Scientist: The target is a DNA packaging protein from Fructilactobacillus: MLLLNTDEDLNSLKDTLRILTDEDDSILRNYLNTAEVSLQTAVGKDFNGFYSNDDVKTLYRTACYALAGTLYTYRVSVTDSAQYPVNSTYDSIVGALRGMYLQAESEAENG

The starting binder is a nanobody, numbered sequentially along its chain: QVQLVETGGGLVQAGGSLRLSCATSGFLSDFFLMGWYRQAPGKERELVASILFDGFTKYADSVKGRFTISRDNAKNTISLEMNSLKPDDTAVYYCNIIRFESLSEQNWGQGTQVTVSS

The two are predicted to dock like this:
């Protein structure tokens, strides 16, 4: 399920990347969609509104923006060297989300 | 932890072809970026070719048109088809992957030697 499929999210991603034009809007939208699918694969499928919880969604949004930004930066690089994208903030958030996900699974099994 | 094993290196005459293969212990669907790098004696390791999870590829200018990176999800392998080989392509070739789980962690193979004789 896509939770960031809004113009506000697209504009926020563009602000993060300091993009001032609309030229790449369709590819940025695609990368946001891809980031959501990929992050849910890395953390876990949505259940009982896990990603809609305010604390979770805030982290989820930040991680999706980081992943989509990493995709965009790597793909639009014009240099001969495809530099490896590094994003330690993303890694930290994935870890936090996985911890929260395991806790939510445990509570669902025992509740 | 992903295990990467490169194969397919060897000695080949200039103008010849080789196909490198990288067997992975993980599923390719878990990988954000997959690539081949090379390092010649006395030089820094350099990117040769890369493929993103969605199939988008990049190539170093020195190999563009001669090398093709590909992947086989069923076999969990990443390949580099090398044609029209030149002595300057002589190097140790390394497979590298980045997982969606950790964008800050590179995973490397042990490398395979490619030697192109004139």
């Amino acid at each position: 399920m896509l939770l960031l499929n809004t113009d506000e999210d697209l504009n926020s991603l563009k602000d993060t990347l300091r993009i001032l034009t609309d030229e790449d809007d369709s590819i940025l939208r695609n990368y946001l969609n891809t980031a959501e699918v990929s992050l849910q694969t890395a953390v876990g499928k949505d259940f009982n509104g896990f990603y809609s919880n305010d604390d979770v969604k805030t982290l989820y949004r930040t991680a999706c923006y980081a992943l989509a930004g990493t995709l965009y930066t790597y793909r639009v690089s014009v240099t001969d060297s495809a530099q490896y994208p590094v994003n330690s903030t993303y890694d930290s958030i994935v870890g936090a989300l996985r911890g929260m996900y395991l806790q939510a699974e445990s509570e669902a099994e025992n509740g | 932890q992903v295990q990467l094993v490169e194969t397919g290196g060897g000695l080949v005459q200039a103008g010849g072809s080789l196909r490198l293969s990288c067997a992975t212990s993980g599923f390719l669907s878990d990988f954000f970026l997959m690539g081949w790098y090379r390092q010649a004696p006395g030089k820094e390791r350099e990117l040769v070719a890369s493929i993103l999870f969605d199939g988008f590829t990049k190539y170093a200018d020195s190999v563009k048109g001669r090398f093709t990176i590909s992947r086989d999800n069923a076999k969990n392998t990443i390949s580099l088809e090398m044609n029209s080989l030149k002595p300057d392509d002589t190097a140790v070739y390394y497979c590298n992957i980045i997982r969606f789980e950790s964008l800050s962690e590179q995973n490397w193979g042990q490398g395979t030697q490619v030697t192109v004789s004139s």

Colleague: The structures and binding effects here are plausible, but all are computed rather than measured.

Scientist: Would the swaps F56->V, F100->Y and S102->G make the binder better?

Colleague: Probably not; predicted binding is far worse. In the starting binder, F56 rests against target R75, F100 against target S38 and L67, and S102 hydrogen-bonds to target D91. The variant has no reliable pose, so the blame can't be divided.

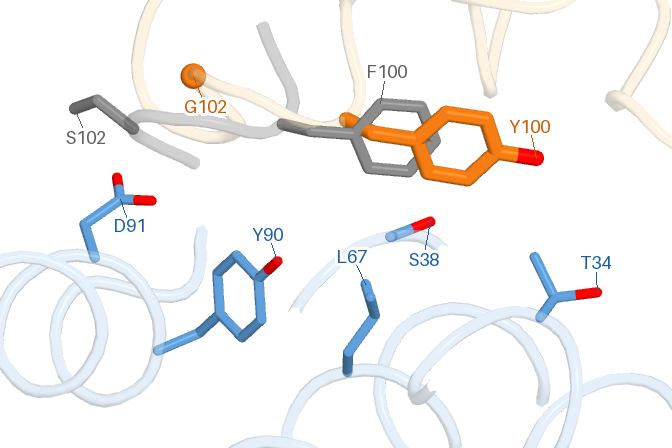
F100->Y and S102->G near target T34, S38, L67, Y90 and D91, with old side chains gray, new ones orange and target residues blue. Here and below, any dashes link polar atoms that lie close in one sampled model; only those that persist from model to model count as bonds in the text.

Scientist: Is F100->L alone favourable or unfavourable for binding?

Colleague: Neither; it is predicted to be neutral. In CDR3, leucine loses target L67 but keeps target S38 and the backbone hydrogen bond to target Y90. The ring seems dispensable in this setting. The starting design remains the incumbent.

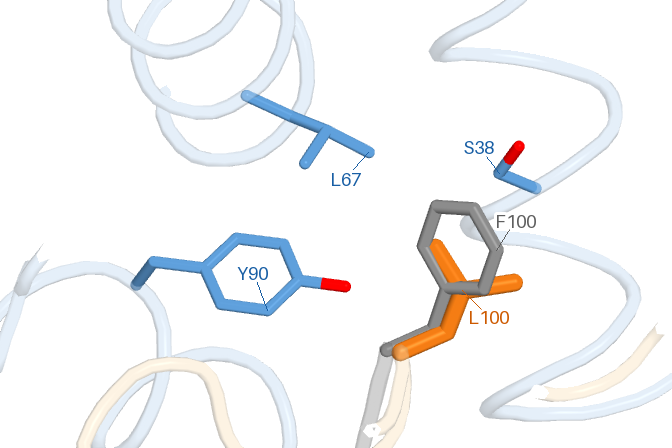
F100->L beside target S38, L67 and Y90.

Scientist: After S104->F, how well does this binder bind?

Colleague: Less well than before, by prediction. Binder S104 hydrogen-bonds to target D91 and makes backbone hydrogen bonds with target Y84 and D91. Phenylalanine has no hydroxyl and may crowd that polar spot, though there is no trustworthy pose to confirm it.

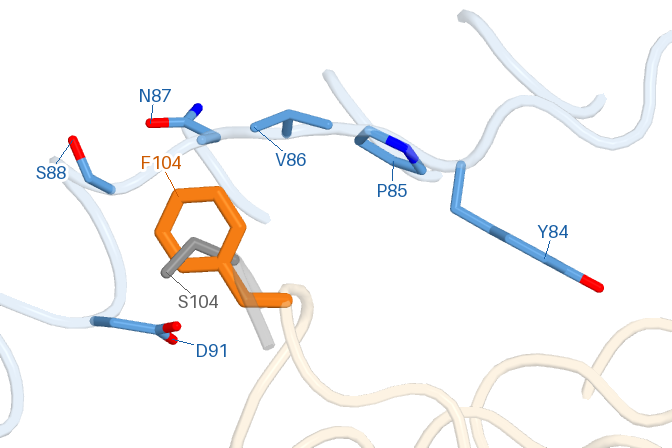
S104->F with the target stretch from Y84 to S88, and D91.

Scientist: Is binding worse or better with F53->Y, K58->R and L103->Y?

Colleague: Worse, as modelled. Binder F53 touches target T34 and L71, binder K58 hydrogen-bonds to the backbone of target Y74 and S77, and binder L103 nestles against target L67, T70 and Y90. Larger side chains may not fit, but no dependable pose emerges and no swap is isolated.

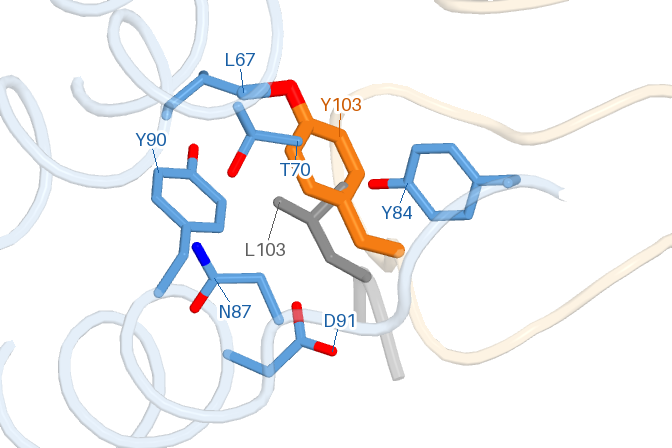
L103->Y among target L67, T70, Y84, N87, Y90 and D91.

Scientist: Would L33->I be a gain or a loss for binding?

Colleague: A predicted gain. In CDR1, leucine touches target Y74, while isoleucine reaches target P85 as well. Branching nearer the backbone may suit the space by those rings. Nearby, binder F31 picks up target T34 and V37, although binder F32 and F53 leave target L71. This becomes the incumbent.

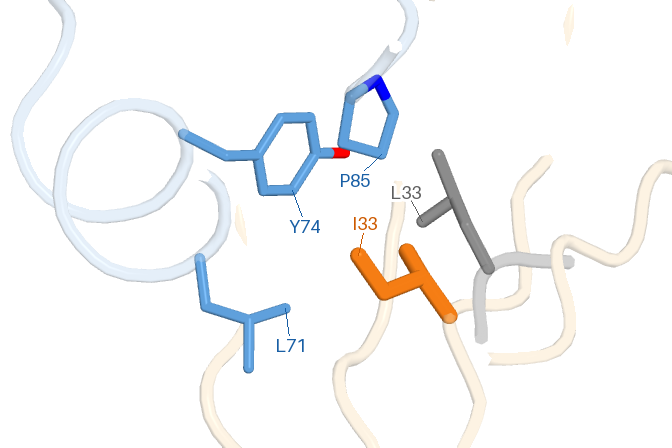
L33->I beside target L71, Y74 and P85.

Scientist: Would L103->R make the binder better?

Colleague: Probably, yes; computed binding improves. The local contacts don't explain it: leucine lies against target L67, T70 and Y90, whereas arginine only leans on target D91, with no salt bridge. Binder F32 does gain target T34 and L71, so the benefit may be indirect. The incumbent now carries I33 and R103.

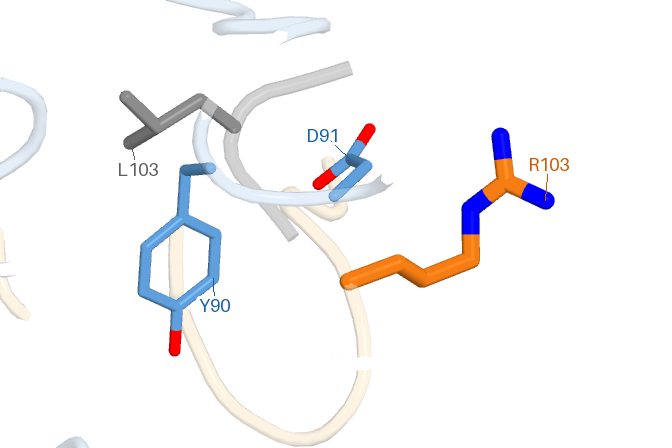
L103->R near target Y90 and D91, with the old binder laid onto the new pose.

Scientist: Is F53->V favourable or unfavourable?

Colleague: Unfavourable, by prediction. In CDR2, F53 now lies against target Y31 and T34. Valine only grazes target T34 and L71, and the binder moves. It is probably too short to cover this helical surface.

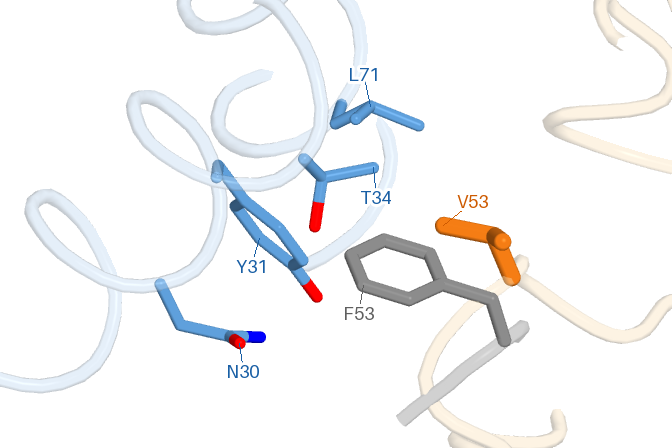
F53->V facing target N30, Y31, T34 and L71.

Scientist: How well does it bind after E101->A?

Colleague: About as well as before, as modelled. Binder E101 makes a backbone hydrogen bond with target Y90, and alanine keeps it, which suggests the acidic side chain adds little in this pose. The incumbent retains E101.

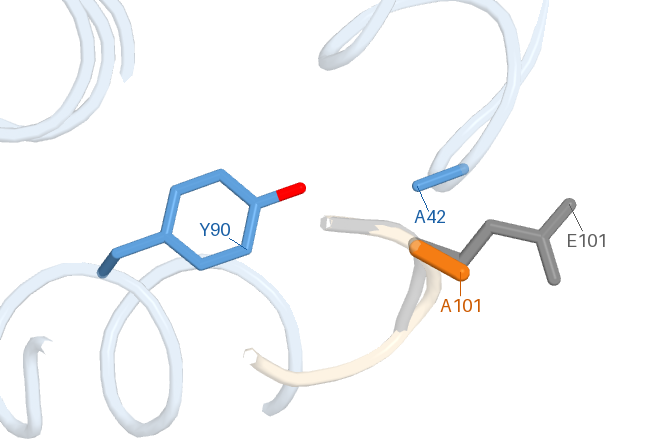
E101->A near target A42 and Y90.

Scientist: Is binding worse or better with F53->Y by itself?

Colleague: Far worse, in the prediction. Tyrosine stays against target Y31 and T34 and adds hydrogen bonds to target N30 and T34. However, binder F100 loses its backbone hydrogen bond with target S38 and its packing against target Y90, and binder E101 loses its bond to that tyrosine. Satisfying the new hydroxyl may come at CDR3's expense.

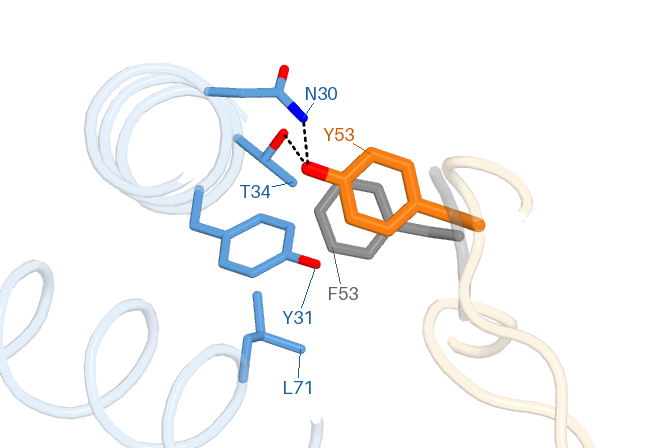
F53->Y facing target N30, Y31, T34 and L71.

Scientist: Would L28->T, R103->L and E105->G together be a gain or a loss?

Colleague: A large predicted loss. Binder L103 recovers target L67, T70 and Y90, but binder F32 and I33 lose target L71. Neither L28 nor E105 of the binder has a lasting target contact, and the new glycine only brushes target D91. Those swaps might alter loop shape or flexibility, but this trial can't separate the three.

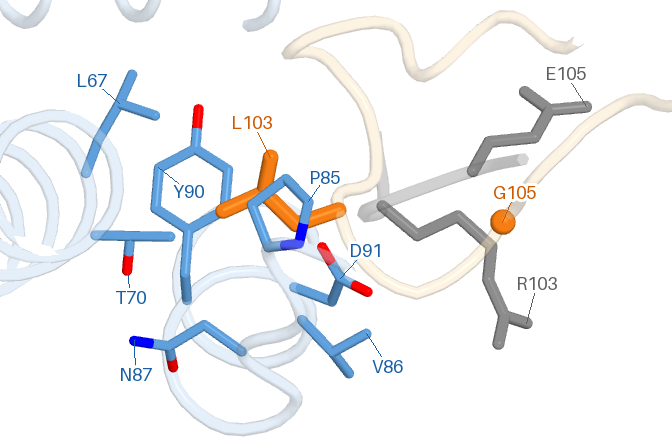
R103->L and E105->G near target L67, T70, V86, Y90 and D91, with the old binder laid onto the new pose.

Scientist: Would F32->M make the binder better?

Colleague: Probably not; predicted binding looks unchanged. Methionine touches target T34 and L71 just as phenylalanine does, so a flexible hydrophobic chain seems able to stand in for the ring. The incumbent keeps F32.

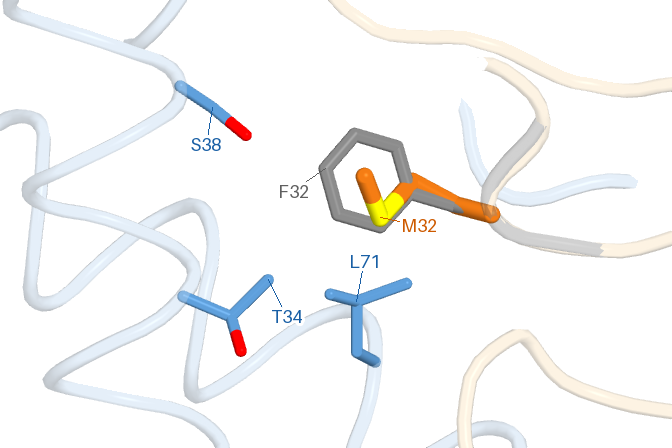
F32->M beside target T34, S38 and L71.

Scientist: Is the reversal I33->L favourable or unfavourable?

Colleague: Unfavourable, as computed. Isoleucine now touches target L71 and Y74, while leucine holds only Y74. The pose changes, bringing binder E101 near the like charge of target D91. These isomers are equal in size, so shape probably makes the difference.

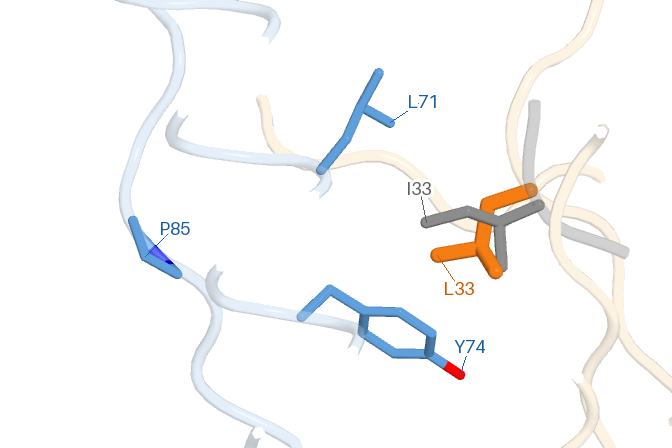
I33->L beside target L71, Y74 and P85.

Scientist: After I33->T, how well does it bind?

Colleague: It is expected to bind less well. Threonine scarcely reaches target L71 and Y74, and the binder shifts again. It branches like isoleucine but is smaller and polar, suggesting that this position needs hydrophobic bulk as well as shape.

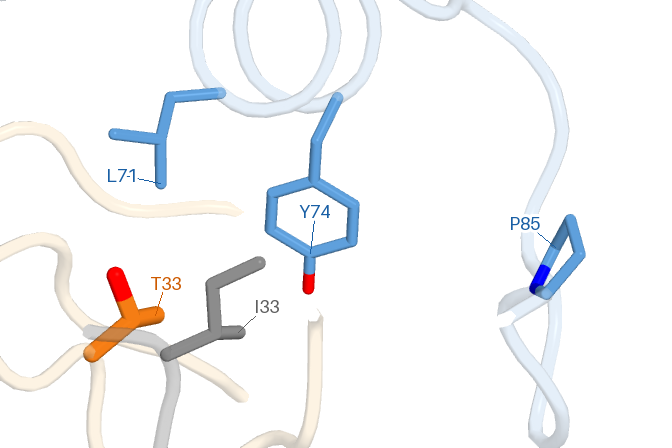
I33->T beside target L71, Y74 and P85.

Scientist: Is binding worse or better with F32->L, L52->R and F53->Y?

Colleague: Far worse by prediction, with no credible pose. In the incumbent, F32 meets target T34 and L71, L52 meets target Y74 and R75, and F53 meets target Y31 and T34. The new arginine could be repelled by target R75, but F53->Y fares badly alone and might account for the loss.

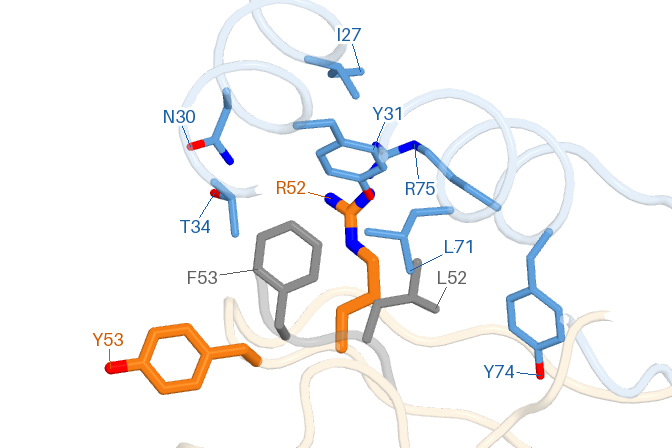
L52->R and F53->Y near target Y31, T34, L71, Y74 and R75, with the variant laid onto the earlier design's pose.

Scientist: Would F32->H be a gain or a loss?

Colleague: Neither one, as modelled. Histidine keeps target L71 and trades contact with target T34 for a hydrogen bond to target S38. Binder F100 loses its own bond to that serine, so the changes may cancel. The incumbent stands.

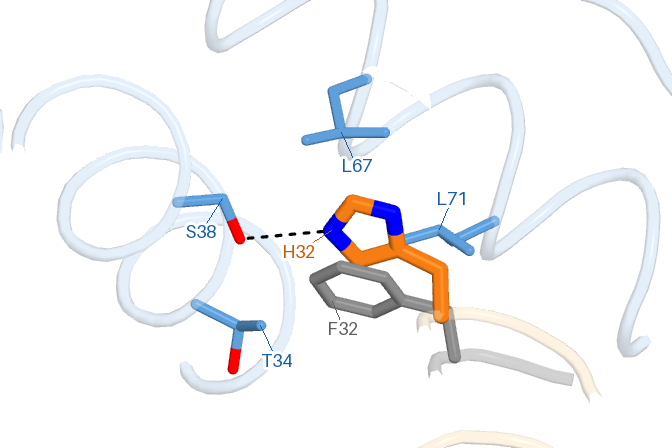
F32->H among target T34, S38, L67 and L71.

Scientist: Would F32->M, I98->V and R103->L make the binder better?

Colleague: Probably, yes; predicted binding improves, and all three enter the incumbent. Binder M32 keeps target L71 and exchanges target T34 for L67. Binder V98 touches target Y84 and P85, where isoleucine touches only P85. Binder L103 settles against target L67, T70, N87 and Y90, with backbone hydrogen bonds to N87 and D91, where arginine just leans on D91. Since F32->M alone looks neutral and leucine at 103 fares worse in other settings, the gain may depend on the combination.

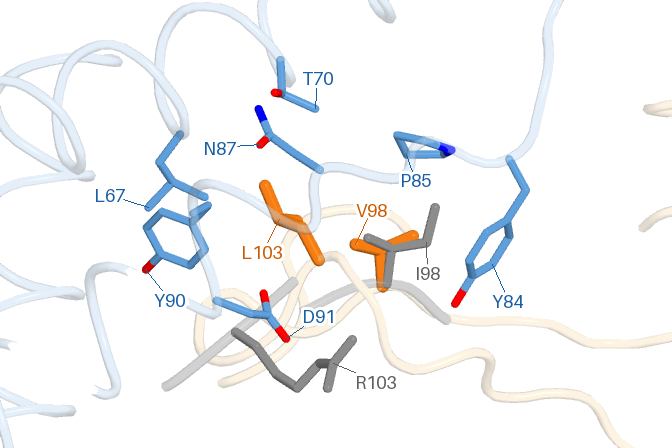
R103->L and I98->V among target L67, T70, Y84, P85, N87, Y90 and D91, with the old binder laid onto the new pose.

Scientist: Are S50->G, Y59->T and F100->L together favourable or unfavourable?

Colleague: Unfavourable, in the prediction. Glycine removes binder S50's hydrogen bond to target Y74 and nearly all its contact there. Either residue at binder position 59 only skims target T79. Binder L100 keeps the backbone bond with target Y90 but loses target T34 and S38. The losses at 50 and 100 could both matter.

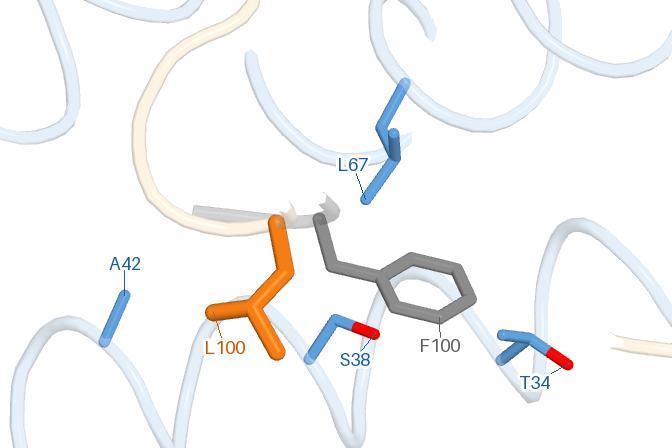
F100->L near target T34, S38, A42 and L67.

Scientist: After F100->L alone on this incumbent, how well does it bind?

Colleague: Less well, as computed. Leucine keeps target S38 and Y90 but trades target T34 for A42, and binder L52 loses target L71. The same swap looks neutral in the starting design, where the ring doesn't rest on target T34, so its value seems to depend on how the loop sits.

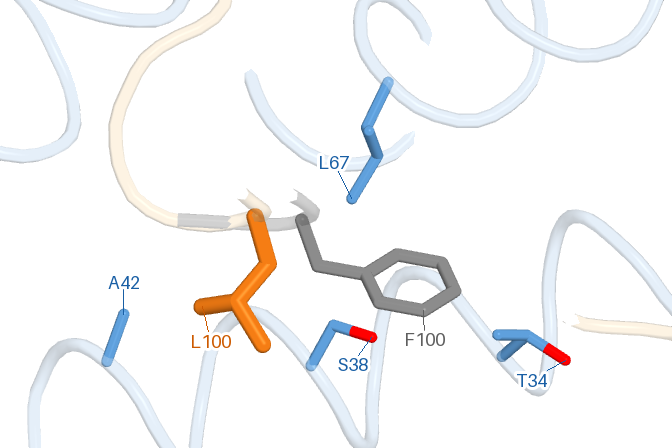
F100->L alone, with target T34, S38, A42 and L67.

Scientist: Which design is best overall?

Colleague: The one with F32->M, L33->I and I98->V, and position 103 back at leucine. It is predicted to bind far better than the start, with a confidently modelled interface: QVQLVETGGGLVQAGGSLRLSCATSGFLSDFMIMGWYRQAPGKERELVASILFDGFTKYADSVKGRFTISRDNAKNTISLEMNSLKPDDTAVYYCNIVRFESLSEQNWGQGTQVTVSS

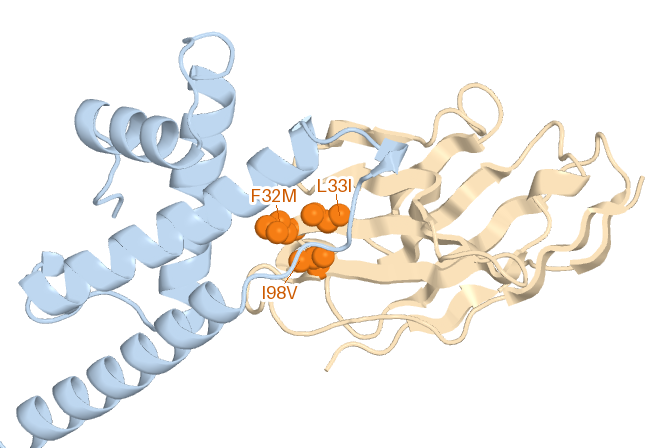
The whole final complex, with the target pale blue, the binder pale orange and the side chains that differ from the start as orange spheres.

Scientist: What does this target want from a binder?

Colleague: The predictions favour well-fitted hydrophobic side chains against its helices. On the binder, that means isoleucine at 33 against target L71 and Y74, phenylalanine at 53 against target Y31 and T34, and, in the best design, phenylalanine at 100 against target T34 and S38. Binder position 32 is more tolerant, accepting phenylalanine, methionine or histidine. Binder M32, V98 and L103 are favoured as a set, spanning target L67, L71 and the loop from Y84 to N87.

They also favour keeping the binder's polar contacts: S104 and S102 with target D91, S50 with target Y74, and K58 with the target backbone, though only S104 is changed on its own. They argue against leucine or threonine at binder position 33, valine or tyrosine at 53, and phenylalanine at 104. An added hydrogen bond is no guarantee of better predicted binding, so judge each swap by its effect across the whole interface.